# A minibinder on the helical face of a YlbF family regulator

The binder covered a helical surface of a YlbF family regulator from Marvinbryantia, where tyrosines and aliphatic side chains lay among glutamines and charged residues. The 73-residue minibinder met this surface with three strands and a helix. All structures and binding outcomes described here came from computation, not measurement.

Target sequence: MQDTIDIYTKALIRVIQDSREYRAFCRAKNKVSGMPELKKQIDDYRTQVYRLQYEGDTETLYDRVQEFNTEHAQFRRDPLVNEYLNSELAVCRMLQKVAAGLADALDLDLDEVAQEIRS

Starting binder: DEKVIGEISYLLSGGKILMSKPFYFEKNGKKFELDSIFIYRVKSLEELIEIIRNAYRIYEVLYRRFLEEVEKQ

Folding the sequences together gives this model.
């Protein structure tokens, strides 16, 4: 007997895969997949954004971000880079909305953890 | 006029955190943006809390500094 939750989970996955957001990301990903140097530049960009926030002094962070953005301004204006990064973010937001909706509906006693995160 | 996006969203699955932090501030013709997505494998609840606390601290520092730059005009 198929688990009912499994059936609805597969249906939700299909809806996500058919969504405008996911299809837009797939189109951008397919374009970038034929351009390995551009893909590497995008991956390096994401890595630098992570390291920028977690390496170095927080007091210099604003200035370092402004310098980083200036140095990558032309990269971020590339239409394909912009398409890839914006569509990737849209998919992540959609997944996070689904997860938040499930957590809120199920009353998993997460309020104390949420307070620690916000403080 | 004014636009502030300081969204911090995350998802936990299989010992990993997927986090997105689109920060965008715009006021009086000045703007600031930092768009961050990453996946990170956490080893403990303490590490998870610290990653998330740092995200909020980073937001507060960046927004405070942005407002200071706006006031220089």
């Amino acid at each position: 007997m198929q688990d009912t939750i499994d059936i609805y989970t597969k249906a939700l996955i299909r809806v996500i895969q058919d969504s405008r957001e996911y299809r837009a990301f797939c189109r951008a990903k397919n374009k970038v997949s034929g351009m390995p140097e551009l893909k590497k530049q995008i991956d390096d960009y994401r890595t630098q954004v992570y390291r920028l926030q977690y390496e170095g002094d927080t007091e210099t962070l604003y200035d370092r971000v402004q310098e980083f953005n200036t140095e990558h301004a032309q990269f971020r204006r590339d239409p394909l880079v912009n398409e890839y990064l914006n569509s990737e973010l849209a998919v992540c937001r959609m997944l996070q909305k689904v997860a938040a909706g499930l957590a809120d509906a199920l009353d998993l006693d997460l309020d104390e953890v949420a307070q620690e995160i916000r403080s | 006029d004014e636009k502030v996006i300081g969204e911090i969203s995350y998802l936990l699955s299989g010992g990993k955190i997927l986090m997105s932090k689109p920060f965008y501030f715009e006021k009086n013709g000045k703007k600031f943006e930092l768009d961050s997505i990453f996946i990170y494998r956490v080893k403990s609840l303490e590490e998870l809390i610290e990653i998330i606390r740092n995200a909020y601290r980073i937001y507060e520092v960046l927004y405070r500094r942005f407002l200071e730059e706006v006031e220089k005009q």

Every change was made in the binder. Each design was compared with the parent sequence, the best one up to that point.

## The first strand and the helix

The first design combined S9Q, K31S and E69Y. S9 had packed against target Q96 and made a backbone hydrogen bond to it, K31 had grazed target Q66, and E69 had rested on target Y62. The combination was expected to hurt binding. No reliable pose emerged, so the cause could not be traced.

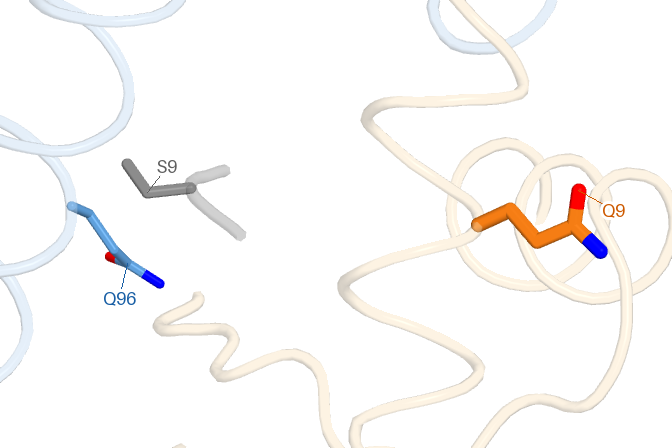
S9Q beside target Q96, overlaid on the parent's pose, with the old side chain gray, the new one orange and target residues blue. Throughout, dashed lines are the polar contacts of just the one model drawn; the text goes by what most predictions agree on, which may be fewer bonds.

E7R and I58F came next. E7 had brushed target R93, while I58, in the helix, had packed against target Q53 and L61. Predicted binding diminished sharply, and the binder could not be placed with confidence. Repulsion between the arginines or crowding by the ring could have been responsible.

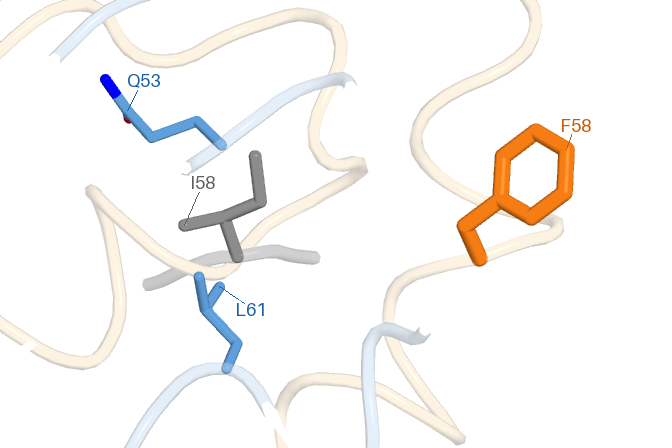
I58F overlaid on the parent's pose, with target Q53 and L61.

## The strands across the central surface

Y10F, I37P and I52V altered a tyrosine that skimmed target Q96, an isoleucine against target R46, E88, L89 and C92, and another against target I117. Binding was predicted to stay about level. F10 made no lasting contact, P37 kept only target L89, and V52 still met target I117. The broader packing of I37 seemed dispensable in this combination.

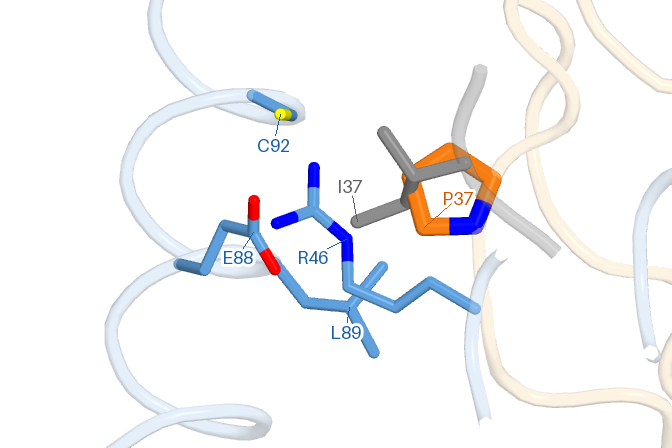
I37P with target R46, E88, L89 and C92.

P22 lay on target L89 and R93, and L34 on target V49, Q53 and V65. Changing them together, as P22I and L34F, was predicted to boost binding, and this became the parent sequence. Both kept their partners, while binder F38 shifted from target Y54 toward R46 and V49. The larger nonpolar side chains may have filled their sites better, though their contributions could not be separated.

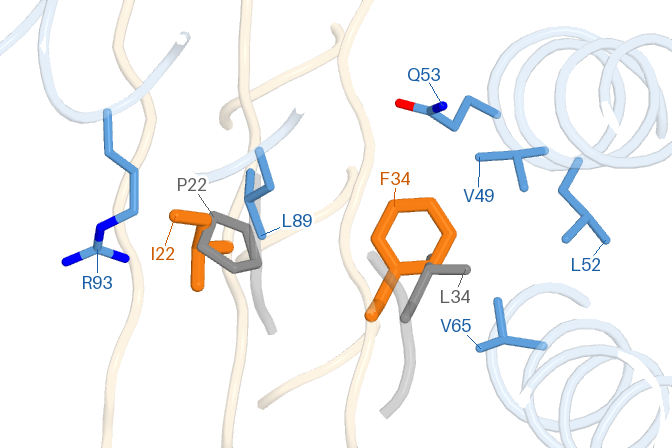
L34F and P22I with target V49, L52, Q53, V65, L89 and R93.

The next design carried M19Q, at a residue scarcely touching target Q96, and I22L, at the contact with target L89 and R93. The pair was expected to hurt. Q19 stayed peripheral, and L22 lost target L89 and only grazed R93. Isoleucine, branched closer to the backbone, probably fitted this strand position better.

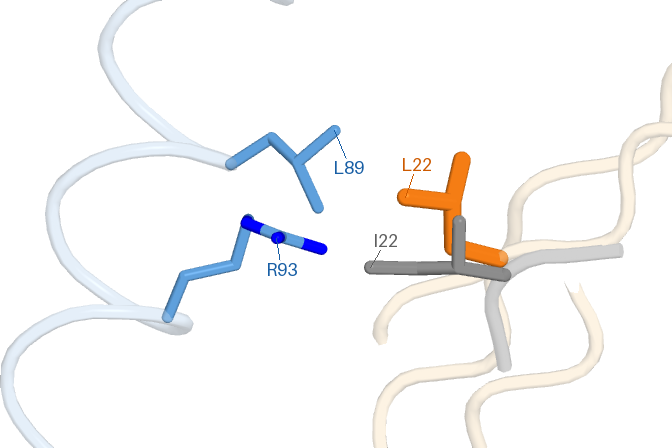
I22L with target L89 and R93.

D1G changed a terminal residue with no persistent contact, and F38N replaced the ring lying on target R46, V49 and Y50. Predicted binding hardly moved. G1 stayed uninvolved, while N38 hydrogen-bonded to target Q53 as binder S36 and N54 lost their bonds to it. The new polar contact may have offset the losses.

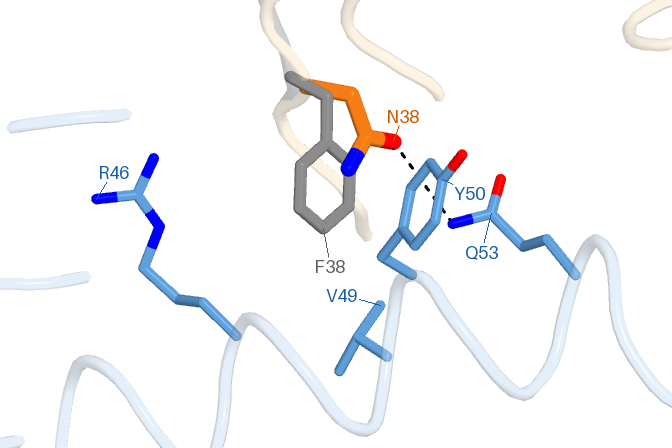
F38N with target R46, V49, Y50 and Q53.

E7M, Y40F and L62A followed. In the parent sequence, E7 formed a salt bridge with target R93, Y40 packed on target Y50 and Y54 and hydrogen-bonded to the latter, and L62 lay against target L61 and Y62. Together the changes were predicted to diminish binding. The salt bridge and hydrogen bond vanished, F40 kept its packing, and A62 barely reached target Y62. Alanine plausibly left a gap, although any of these losses could have mattered.

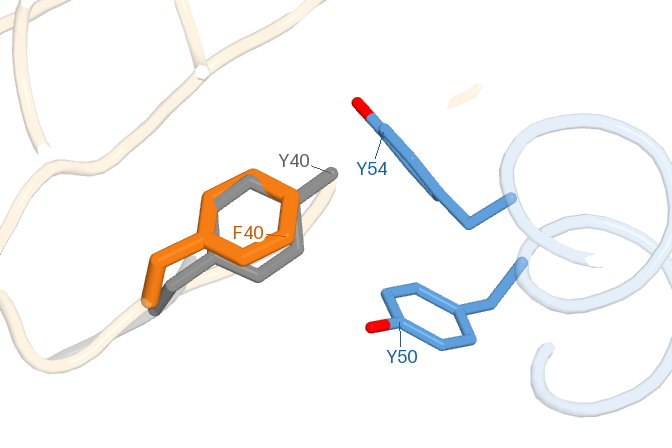
Y40F with target Y50 and Y54.

F38N appeared again, now with S20T and D35E. S20 had hydrogen-bonded to target Q96, D35 had lightly touched target V49 and L89, and F38 had covered target R46, V49 and Y50. This set was expected to help, and all three changes were carried forward. T20 kept its bond and added packing on target L89, E35 formed a salt bridge with target R76, and N38 bonded to target Q53. Since F38N had earlier looked neutral, threonine's extra methyl or glutamate's longer reach seemed the likelier source of the gain.

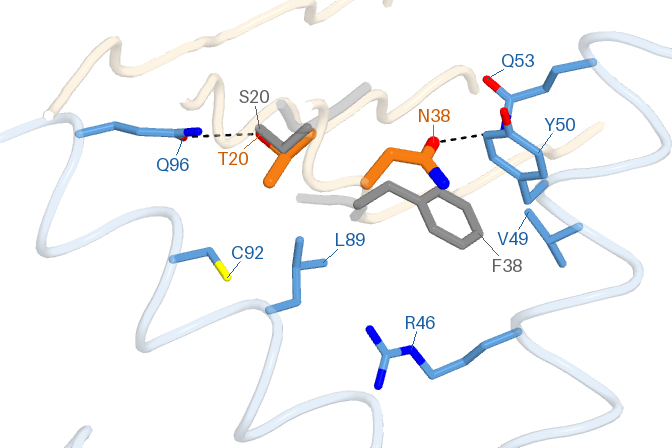
F38N and S20T with target R46, V49, Y50, Q53, L89, C92 and Q96.

## The helix along target Y62

R64Q, R65H and E69D reworked a charged stretch. R64 and R65 had formed salt bridges with target E59 and D63, respectively. R65 and E69 had both packed on target Y62, with E69 close to the like-charged target D63. The design was expected neither to help nor to hurt. Both bridges disappeared, but H65 packed on target E59 and Y62, and D69 hydrogen-bonded to that tyrosine, perhaps compensating.

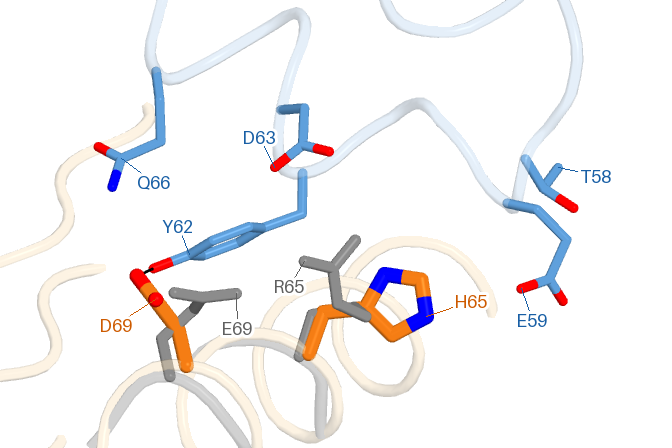
R65H and E69D with target T58, E59, Y62, D63 and Q66.

I58Y and E69H put rings where isoleucine had met target Q53 and L61 and glutamate had met target Y62. Predicted binding diminished. Y58 kept its partners, reached target T58 and hydrogen-bonded to the backbone of target Q53, while H69 stayed on target Y62. These contacts did not explain the decline, but together with I58F the result suggested that position 58 accommodated aromatic rings poorly.

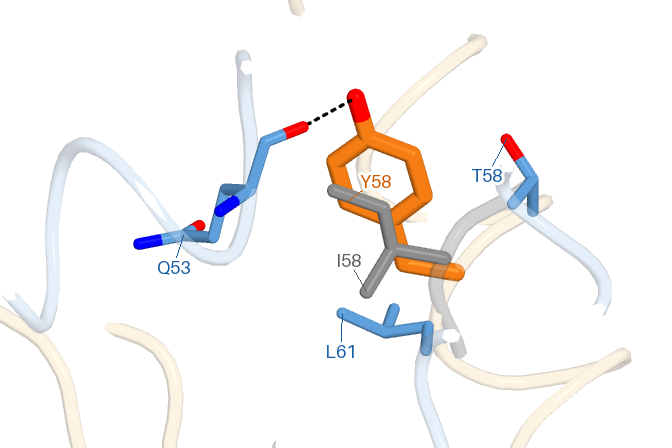
I58Y with target Q53, T58 and L61.

## The strands near target Q53 and Q96

E35D, Y40F and L45E altered the salt bridge to target R76, the hydrogen bond and packing on target Y54, and a helix residue without a stable partner. Little difference in binding was predicted. D35 traded the bridge for packing on target L89, F40 kept only its packing, and E45 found no partner. Neither polar link appeared essential, though new bonds from binder K21 to target Y54 and binder S36 to target Q53 may have helped.

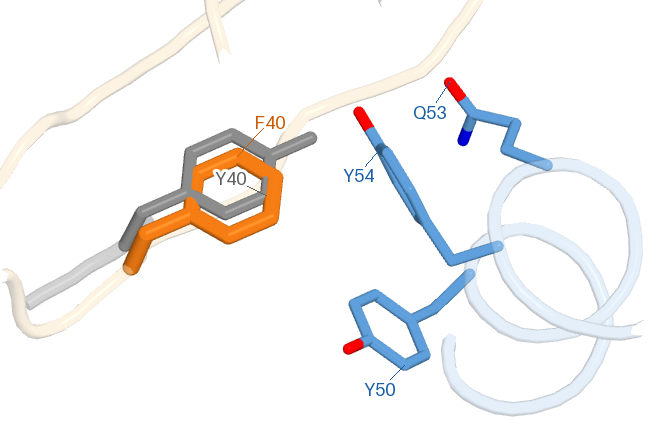
Y40F with target Y50, Q53 and Y54.

In the second strand, L18 packed on target C92 and made a backbone hydrogen bond to target Q96, while K21 bonded to target Q53. L18G with K21E was predicted to diminish binding greatly. G18 and E21 retained only glancing contact with those glutamines. Glycine probably both uncovered the cysteine and loosened the strand, and glutamate could not donate a hydrogen bond as lysine had.

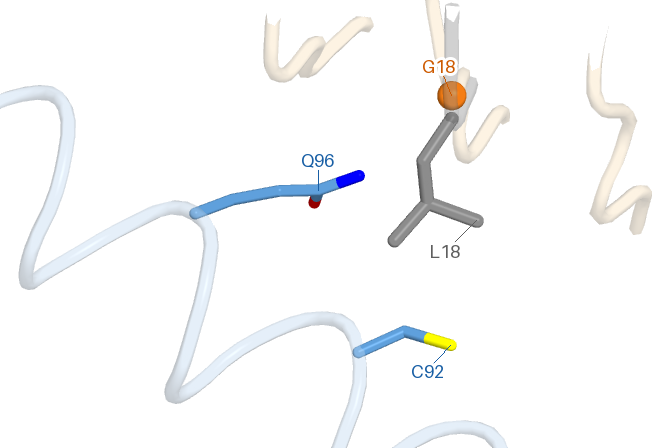
L18G with target C92 and Q96.

Another design joined F34Y, R57K and E69N. F34 had sat on target V49, Q53 and V65, R57 had lacked a steady partner, and E69 had leaned on target Y62. The changes were expected to hurt. Y34 kept its packing and added a hydrogen bond to target Q53, K57 brushed target T58, and N69 remained on target Y62. The contacts offered no clear cause, though burying a hydroxyl beside valines may have been costly.

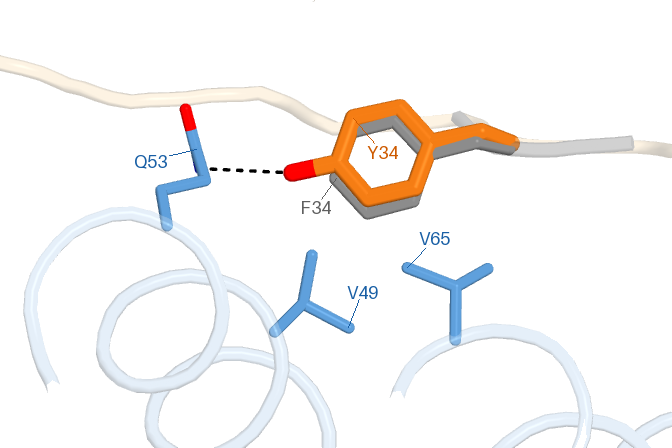
F34Y with target V49, Q53 and V65.

## The interface margins and the helix near target Y54

S9N and Y56K changed a residue whose backbone bonded to target Q96 and one that by then had no regular contact. A boost in binding was predicted, and the design became the parent sequence. N9 kept the bond and also packed on that glutamine. K56 packed on target I117 and bonded to its backbone, and binder L45 met target V113. Either change could have secured an edge of the interface.

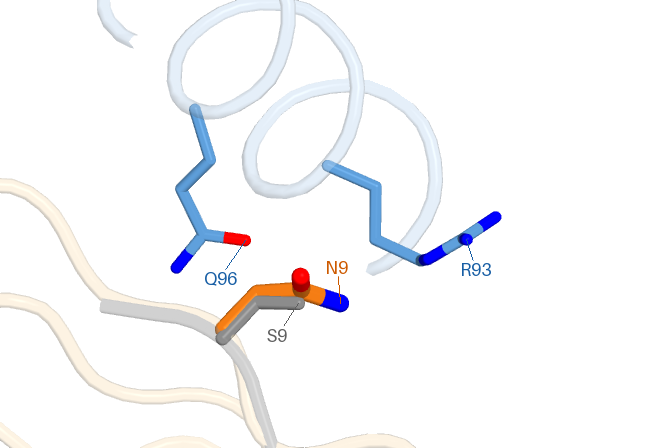
S9N with target R93 and Q96.

E7D and E69T shortened the residue bridging to target R93 and the one lying on target Y62 near D63. Predicted binding was essentially unchanged. D7 and T69 barely reached their partners, suggesting that these contacts contributed little, or that removing a charge near target D63 balanced their loss.

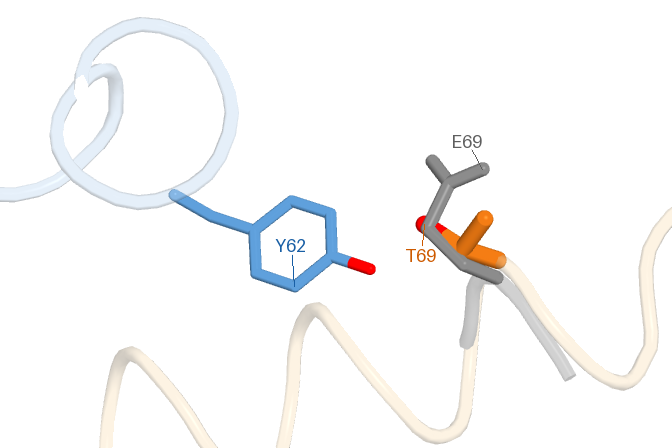
E69T with target Y62.

L45K and N54H replaced the leucine on target V113 and an asparagine with no consistent contact. They were expected to help, and both were kept. K45 made no lasting contact, whereas H54 packed on target Q53 and Y54 and hydrogen-bonded to the backbone of the former. Histidine, offering both a ring and polar nitrogens, was the more plausible contributor, though it was not tested alone.

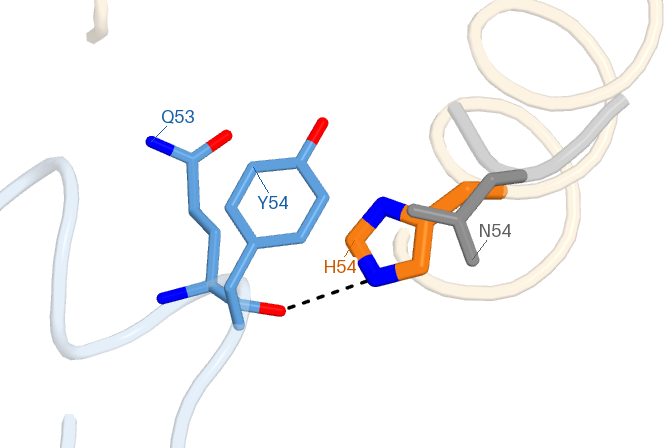
N54H with target Q53 and Y54.

## The assembled interface

That design was the best overall, with a confidently modelled interface and far better predicted binding than the start. It carried S9N, S20T, P22I, L34F, D35E, F38N, L45K, N54H and Y56K, although the E35 and K56 contacts did not persist in its model.

Final binder: DEKVIGEINYLLSGGKILMTKIFYFEKNGKKFEFESINIYRVKSKEELIEIIRHAKRIYEVLYRRFLEEVEKQ

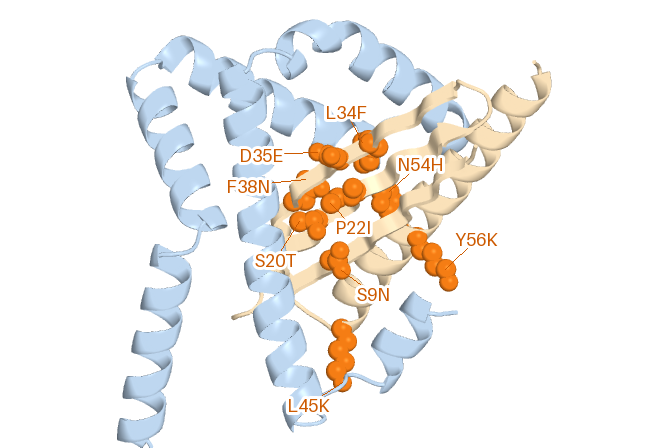
The final complex, with the target pale blue, the binder pale orange and the changed side chains as orange spheres.

The predictions favored a nonpolar core: binder L18 on target C92, I22 on target L89 and R93, F34 on target V49 and V65, and aliphatic I58 and L62 around target L61. Around it they favored hydrogen-bonding residues, with binder N9 and T20 at target Q96, and K21, N38 and H54 at target Q53. Salt bridges from binder positions 7, 35, 64 and 65 appeared replaceable.

With the caution that changes were always tested in groups, the predictions argued against glycine at binder position 18, glutamate at 21, leucine at 22, tyrosine at 34, aromatic rings at 58 and alanine at 62. Side chains that fitted their sites seemed to matter more than an added hydrogen bond.